Biochemist: How does an antibody grip a mostly helical surface where lysines and acidic groups lie among aromatic and aliphatic side chains? That is the problem posed by this VRR-NUC domain-containing protein from Mammaliicoccus.

Target: MAGPEKKVELAIIKWLESYNGKDGPPYHTVVYKIHGGSQFQKSGIPDILCSYFGHFVAIEVKRPDGKGELSTNQIINLIKINMSGGIGIVAKSLDEVKQRLSEHGIYKPNPETYASRSTQRITEEHINGFRDI

Starting Fv: VH: EVQLQESGPSLVKPSQTLSLTCSVTGDSVTSDDWSWIRKFPGNKLEYMGYIKDNGYIYYHPSLKSRISITRDTSKNQYYLQLNSVTTEDTATYYCARGDLEYWGQGTSVTVSS VL: DIVLTQSPATLSVTPGDSVSLSCRASQSVEFFLHWYQQKSHESPRLLIKYADDRESGIPSRFSGSGSGTDFTLSINSVETEDFGMYFCQQDDDKPYTFGGGTKLEIK

The two are predicted to dock like this:
Amino acid sequence: MAGPEKKVELAIIKWLESYNGKDGPPYHTVVYKIHGGSQFQKSGIPDILCSYFGHFVAIEVKRPDGKGELSTNQIINLIKINMSGGIGIVAKSLDEVKQRLSEHGIYKPNPETYASRSTQRITEEHINGFRDI
Amino acid sequence: EVQLQESGPSLVKPSQTLSLTCSVTGDSVTSDDWSWIRKFPGNKLEYMGYIKDNGYIYYHPSLKSRISITRDTSKNQYYLQLNSVTTEDTATYYCARGDLEYWGQGTSVTVSS
Amino acid sequence: DIVLTQSPATLSVTPGDSVSLSCRASQSVEFFLHWYQQKSHESPRLLIKYADDRESGIPSRFSGSGSGTDFTLSINSVETEDFGMYFCQQDDDKPYTFGGGTKLEIK
Repeated sequence: MAGPEKKVELAIIKWLESYNGKDGPPYHTVVYKIHGGSQFQKSGIPDILCSYFGHFVAIEVKRPDGKGELSTNQIINLIKINMSGGIGIVAKSLDEVKQRLSEHGIYKPNPETYASRSTQRITEEHINGFRDI
Repeated sequence: EVQLQESGPSLVKPSQTLSLTCSVTGDSVTSDDWSWIRKFPGNKLEYMGYIKDNGYIYYHPSLKSRISITRDTSKNQYYLQLNSVTTEDTATYYCARGDLEYWGQGTSVTVSS
Repeated sequence: DIVLTQSPATLSVTPGDSVSLSCRASQSVEFFLHWYQQKSHESPRLLIKYADDRESGIPSRFSGSGSGTDFTLSINSVETEDFGMYFCQQDDDKPYTFGGGTKLEIK
């Protein structure tokens, strides 16, 4: 059974994916869950990295009870993300994630307009190029 | 405290459009996701769809061709419209807040000639 | 679609008995499985979220367990106010679905 932090993490992922169609378009978010790796993996990578309606969002999930501190590397990574124009978030709950995204004034695109700017057309060209071999 | 109240007709004729209103108090319809659920005779529940805080909408695939969920932020209400109803749409209809921890009281709708 | 199968369909008990209600999913829903109670003439009430997290205000005699495909709602020492319908619901994958329910009734 996953601990409290893991349940919050998965709730956030489910919420982010709830903007997407089942088994196909639309894709308003792309979500990557970062698992702990070997001792040689870079430390401090946020738990969740995602594209959220065209914005780079990185989320460090903390326990709902407030236990646990950010490591130095976690703090540095979040600072770098924010300075580069991304959105670094520390949250104990899904509600905090929603609040932080709202504070950033995240673009709320018309789905038709946003989908027409997707990279899908470019991706199809890459796939077709490989198949011409 | 969050309260939800469904309103609309209790009887609708086949082939007509069912229109229901959910009035929300104690919270804003733009602060969370809002759902419609129905309960058929025989205690079968169906999750019909939701509207998200930013207006993105999801519909159950079986209803997609005839369902509409909308909202009016100035009235703090959201709506269900179900077109071309049949007797199989007879159910108790509930509105609910996105995590389904707050439900309306439910409104019974019969589709009959 | 993920099918949630609840058993038994009906459970007849005397107040004071302890009971377990089963919900099985046709594929893993991890812990995105929630339990609701619905009494006669009332709307559903959330009891347990995320398999085992009791909702605020729900008596401690209610508990949930399981993950993946097999989930259990336990009621320790049933009280007269507990009789009614119990539903499980998953929101891991669309469309979100409910189980067929278990009716808890007085023997």

Structural biologist: It has to pair charges while covering the nonpolar patches. Every structure and binding effect here is computed, not measured. HC and LC mark the antibody's heavy and light chains, each numbered sequentially; residues without a chain label are the target's.

Biochemist: What does HC D33N do?

Structural biologist: It is predicted to diminish binding sharply, and no reliable pose emerges. HC Asp33, in CDR-H1, has no stable target contact in the starting model, so contacts don't explain the loss.

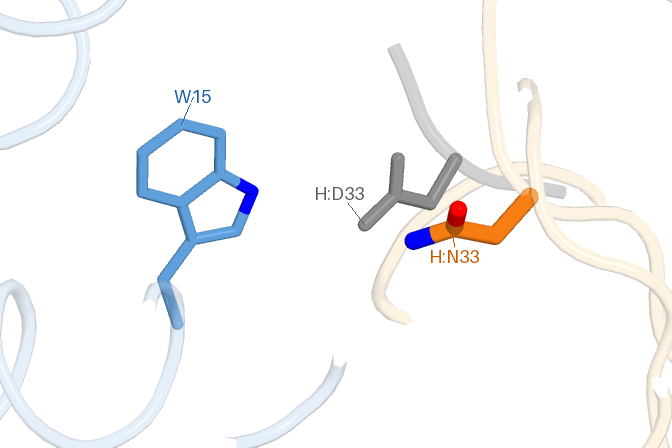
HC D33N near Trp15, with the old side chain gray, the new one orange and target residues blue. In every panel, a dashed line is a polar contact in that particular model; some don't hold up in repeat predictions, and the text doesn't count them.

Biochemist: And HC K52R?

Structural biologist: The modelled interface improves greatly. In CDR-H2, lysine hydrogen-bonds to Ser18 and lies against Ser18 and Tyr19. Arginine keeps that bond and the Tyr19 contact, packs against Trp15 and bonds to its backbone, probably helped by its broad guanidinium group. Some neighboring contacts go, but HC Asp33 now hydrogen-bonds to Trp15 and pairs with Lys98. This becomes the best design so far.

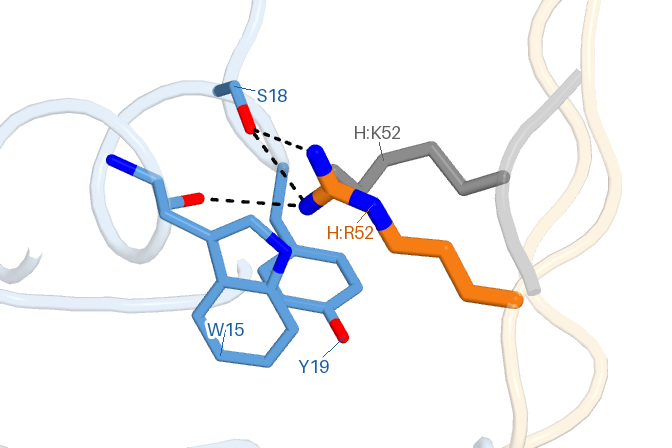
HC K52R with Trp15, Ser18 and Tyr19.

Biochemist: What about HC D53P with LC F31M?

Structural biologist: That mutant is superior by the score, and both edits carry forward. Proline gives up the aspartate's hydrogen bond to Ser102 but still rests against it, perhaps stiffening CDR-H2. In CDR-L1, methionine covers Lys7 and Leu10 as phenylalanine does. Neither edit can take the credit alone.

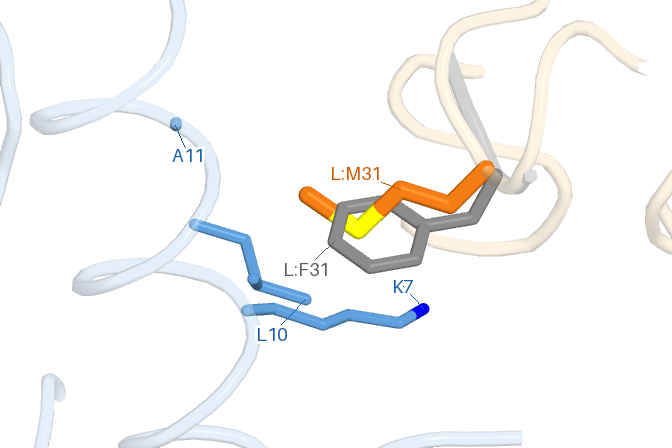
LC F31M beside Lys7, Leu10 and Ala11.

Biochemist: HC N54L with LC D92S?

Structural biologist: The modelled interface deteriorates. Leucine touches Tyr52 and Phe53 but loses the asparagine's hydrogen bond to Tyr52 and its packing against Tyr19 and Tyr107. In CDR-L3, serine abandons the aspartate's salt bridge and backbone bond to Lys14, though LC Asp91 takes over both. That compensation makes the leucine the likelier cause.

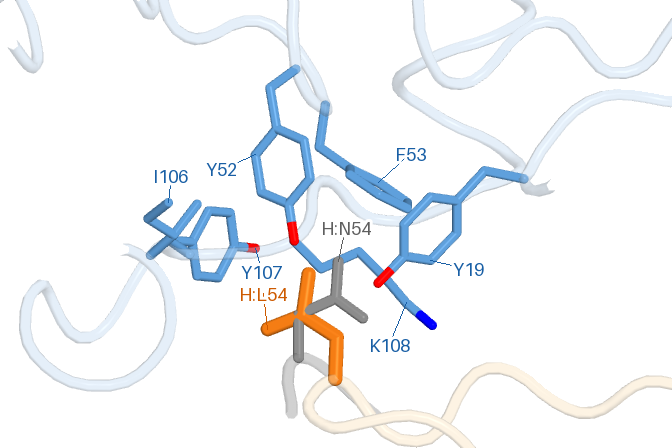
HC N54L among Tyr19, Tyr52, Phe53 and Tyr107.

Biochemist: How does HC R52V with LC K94T fare?

Structural biologist: It is far inferior by the score, with no trustworthy pose. Valine cannot supply the arginine's hydrogen bonds to Trp15 and Ser18. Threonine shortens the CDR-L3 lysine, which packs against Ser18 and bonds to its backbone. Either change could be responsible.

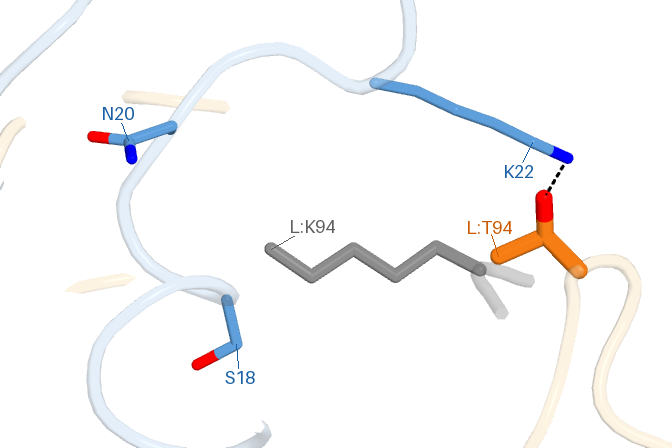
LC K94T with Ser18, Asn20 and Lys22.

Biochemist: And HC S31D with LC K94H?

Structural biologist: Predicted binding diminishes steeply, and the model cannot place the antibody confidently. HC Ser31 only grazes Lys98, Gln99 and Ser102, but aspartate adds charge to an already acidic loop. Histidine may lack the lysine's reach to the Ser18 backbone. The two effects can't be separated.

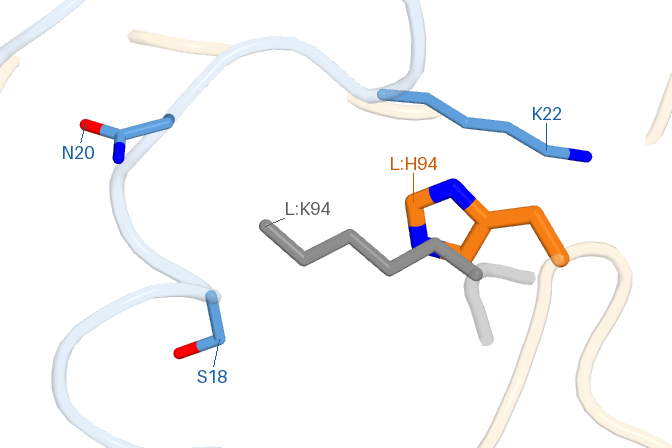
LC K94H near Ser18, Asn20 and Lys22.

Biochemist: What happens with HC Y56F/D99E?

Structural biologist: The pair is predicted to boost binding and joins the best design so far. Phenylalanine loses the tyrosine's bond to the Tyr19 backbone, stays against Tyr19 and His28, and trades Phe53 for Tyr107. In CDR-H3, glutamate keeps the aspartate's salt bridge to Lys98, still near Asp95, and its extra methylene may be what lets it touch Leu94. HC Asn54 also gains backbone bonds to Gly105 and Tyr107, and LC Lys94 one to Asn20. The benefit may come from either edit or both.

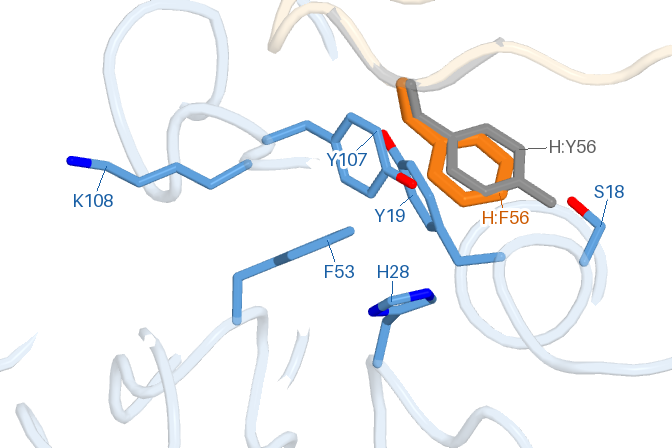
HC Y56F with Tyr19, His28, Phe53 and Tyr107.

Biochemist: HC P53Y?

Structural biologist: The modelled interface deteriorates severely, leaving no dependable pose. Proline sits against Ser102, where a large ring may not fit, and the loop also loses proline's backbone restraint.

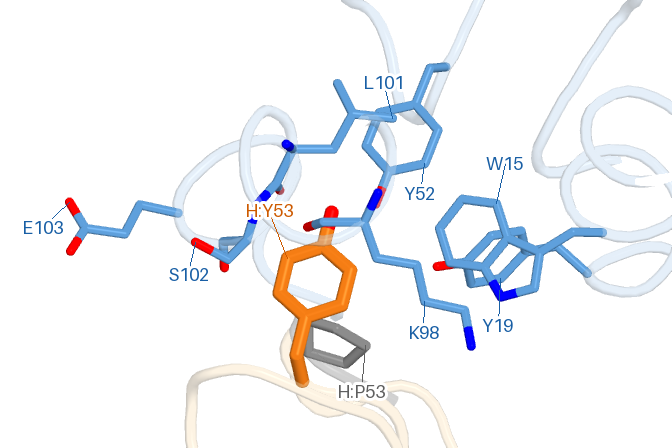
HC P53Y laid onto the earlier design's pose, near Trp15, Lys98 and Ser102.

Biochemist: What about LC M31E/F32N?

Structural biologist: This mutant is inferior by the score. Methionine covers Lys7 and Leu10, whereas glutamate merely brushes Met1 and Leu10. Phenylalanine spans Leu10, Ala11 and Lys14, while asparagine retains only Lys14. This helix face seems to prefer nonpolar cover, despite its lysines.

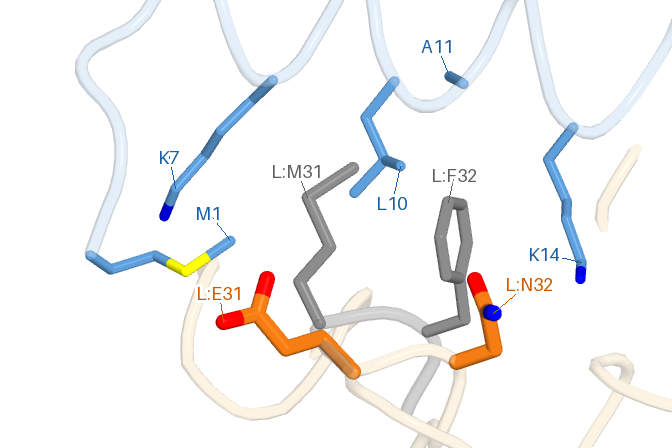
LC M31E/F32N facing Lys7, Leu10, Ala11 and Lys14.

Biochemist: And HC R52D with LC K94Y?

Structural biologist: Together they are predicted to diminish binding drastically, and no credible pose remains. Aspartate reverses the arginine's charge and probably falls short of Trp15. Tyrosine removes the ammonium group suited to the backbone carbonyls of Ser18 and Asn20. Again, neither edit is isolated.

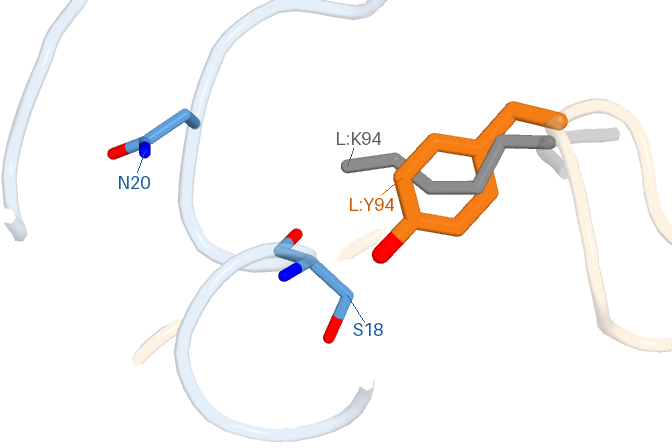
LC K94Y laid onto the earlier design's pose, beside Ser18 and Asn20.

Biochemist: How about HC P53K?

Structural biologist: By the score it is much inferior, with no settled pose. Lysine replaces proline's compact contact with Ser102 by a long, charged chain near Lys98. Since tyrosine also fares badly and the shorter aspartate is accommodated, size may be the common problem.

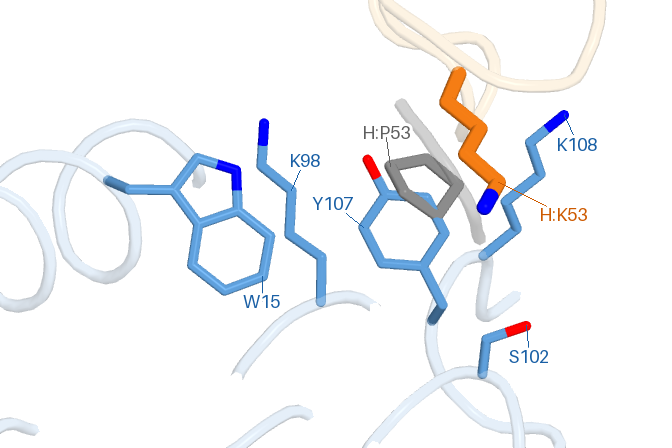
HC P53K near Lys98, Ser102 and Tyr107.

Biochemist: LC D92Y?

Structural biologist: The modelled interface holds about level, so the edit isn't kept. Tyrosine hardly contacts Lys14, losing the aspartate's salt bridge and backbone bond, but LC Asp91 again steps in. Apparently either acid can serve, which adds to the suspicion of HC N54L earlier.

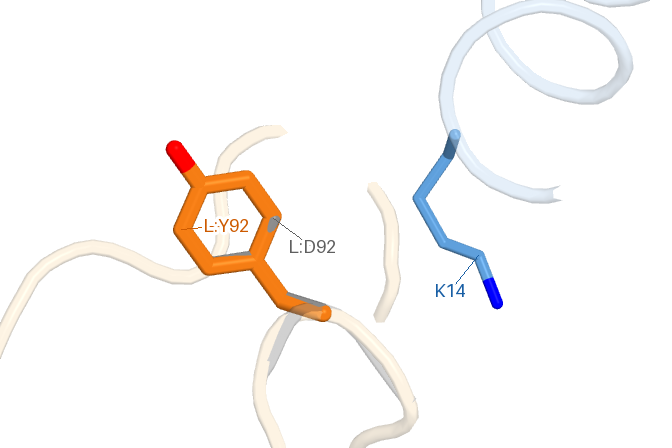
LC D92Y beside Lys14.

Biochemist: What does HC G98D with LC D52L do?

Structural biologist: Predicted binding diminishes greatly, and the pose becomes uncertain. HC Gly98 only skims Lys98; aspartate there may crowd CDR-H3 or repel Asp95. In CDR-L2, leucine cannot form the aspartate's salt bridge to Lys7. Either could account for it.

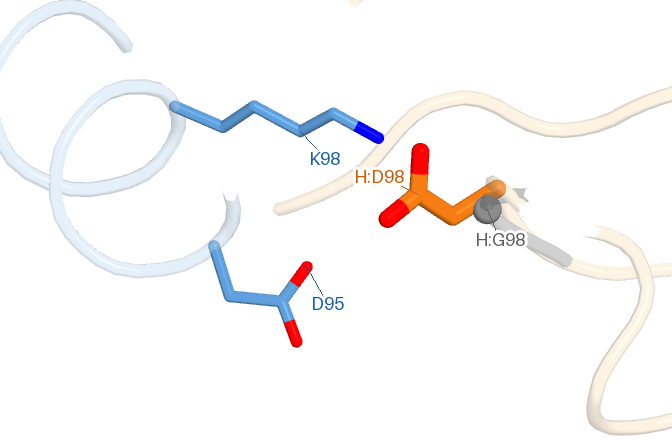
HC G98D laid onto the earlier design's pose, with Asp95 and Lys98.

Biochemist: And LC A51L/D93N?

Structural biologist: The score is essentially unchanged, and neither edit carries forward. Alanine scarcely reaches Met1, and leucine finds no lasting partner. Asparagine gives up the aspartate's salt bridge to Lys22 and barely meets it, suggesting that this pairing contributes little.

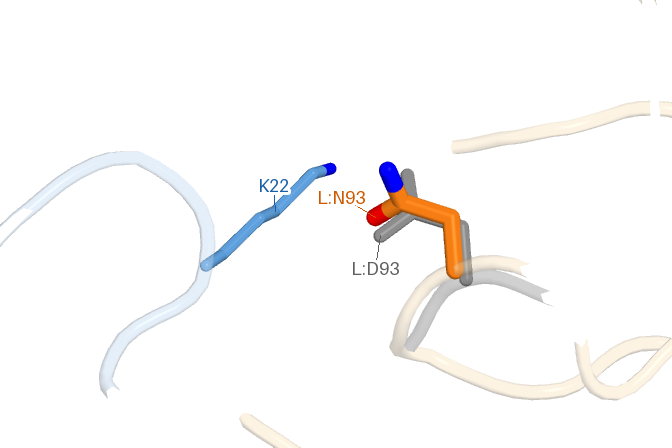
LC D93N next to Lys22.

Biochemist: Which design is best overall?

Structural biologist: The one with HC K52R/D53P/Y56F/D99E and LC F31M. It is far superior to the start by the score, with a confidently predicted interface.

Final Fv: VH: EVQLQESGPSLVKPSQTLSLTCSVTGDSVTSDDWSWIRKFPGNKLEYMGYIRPNGFIYYHPSLKSRISITRDTSKNQYYLQLNSVTTEDTATYYCARGELEYWGQGTSVTVSS VL: DIVLTQSPATLSVTPGDSVSLSCRASQSVEMFLHWYQQKSHESPRLLIKYADDRESGIPSRFSGSGSGTDFTLSINSVETEDFGMYFCQQDDDKPYTFGGGTKLEIK

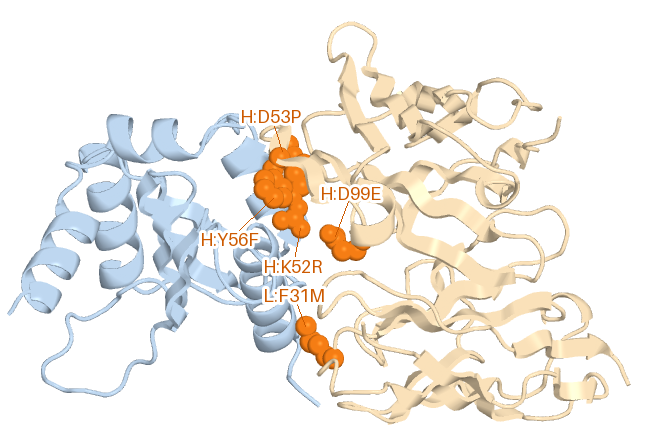
The final complex, with the target pale blue, the binder pale orange and side chains differing from the start as orange spheres.

Biochemist: So what does this target want from a binder?

Structural biologist: The predictions favor arginine at HC 52 against Trp15, Ser18 and Tyr19, and acids at HC 33 and 99 facing Lys98. They also favor compact proline at HC 53, hydrogen-bonding asparagine at HC 54 and an aromatic ring at HC 56. The light chain does best with nonpolar residues at LC 31 and 32 over Leu10, and an acid at LC 91 or 92 for Lys14. LC Lys94 and LC Asp52 look worth keeping, though they are only changed alongside other residues. Avoid large side chains at HC 53, neutralizing HC Asp33 and making both CDR-L1 contacts polar, and be wary of extra acid at HC 31 or 98.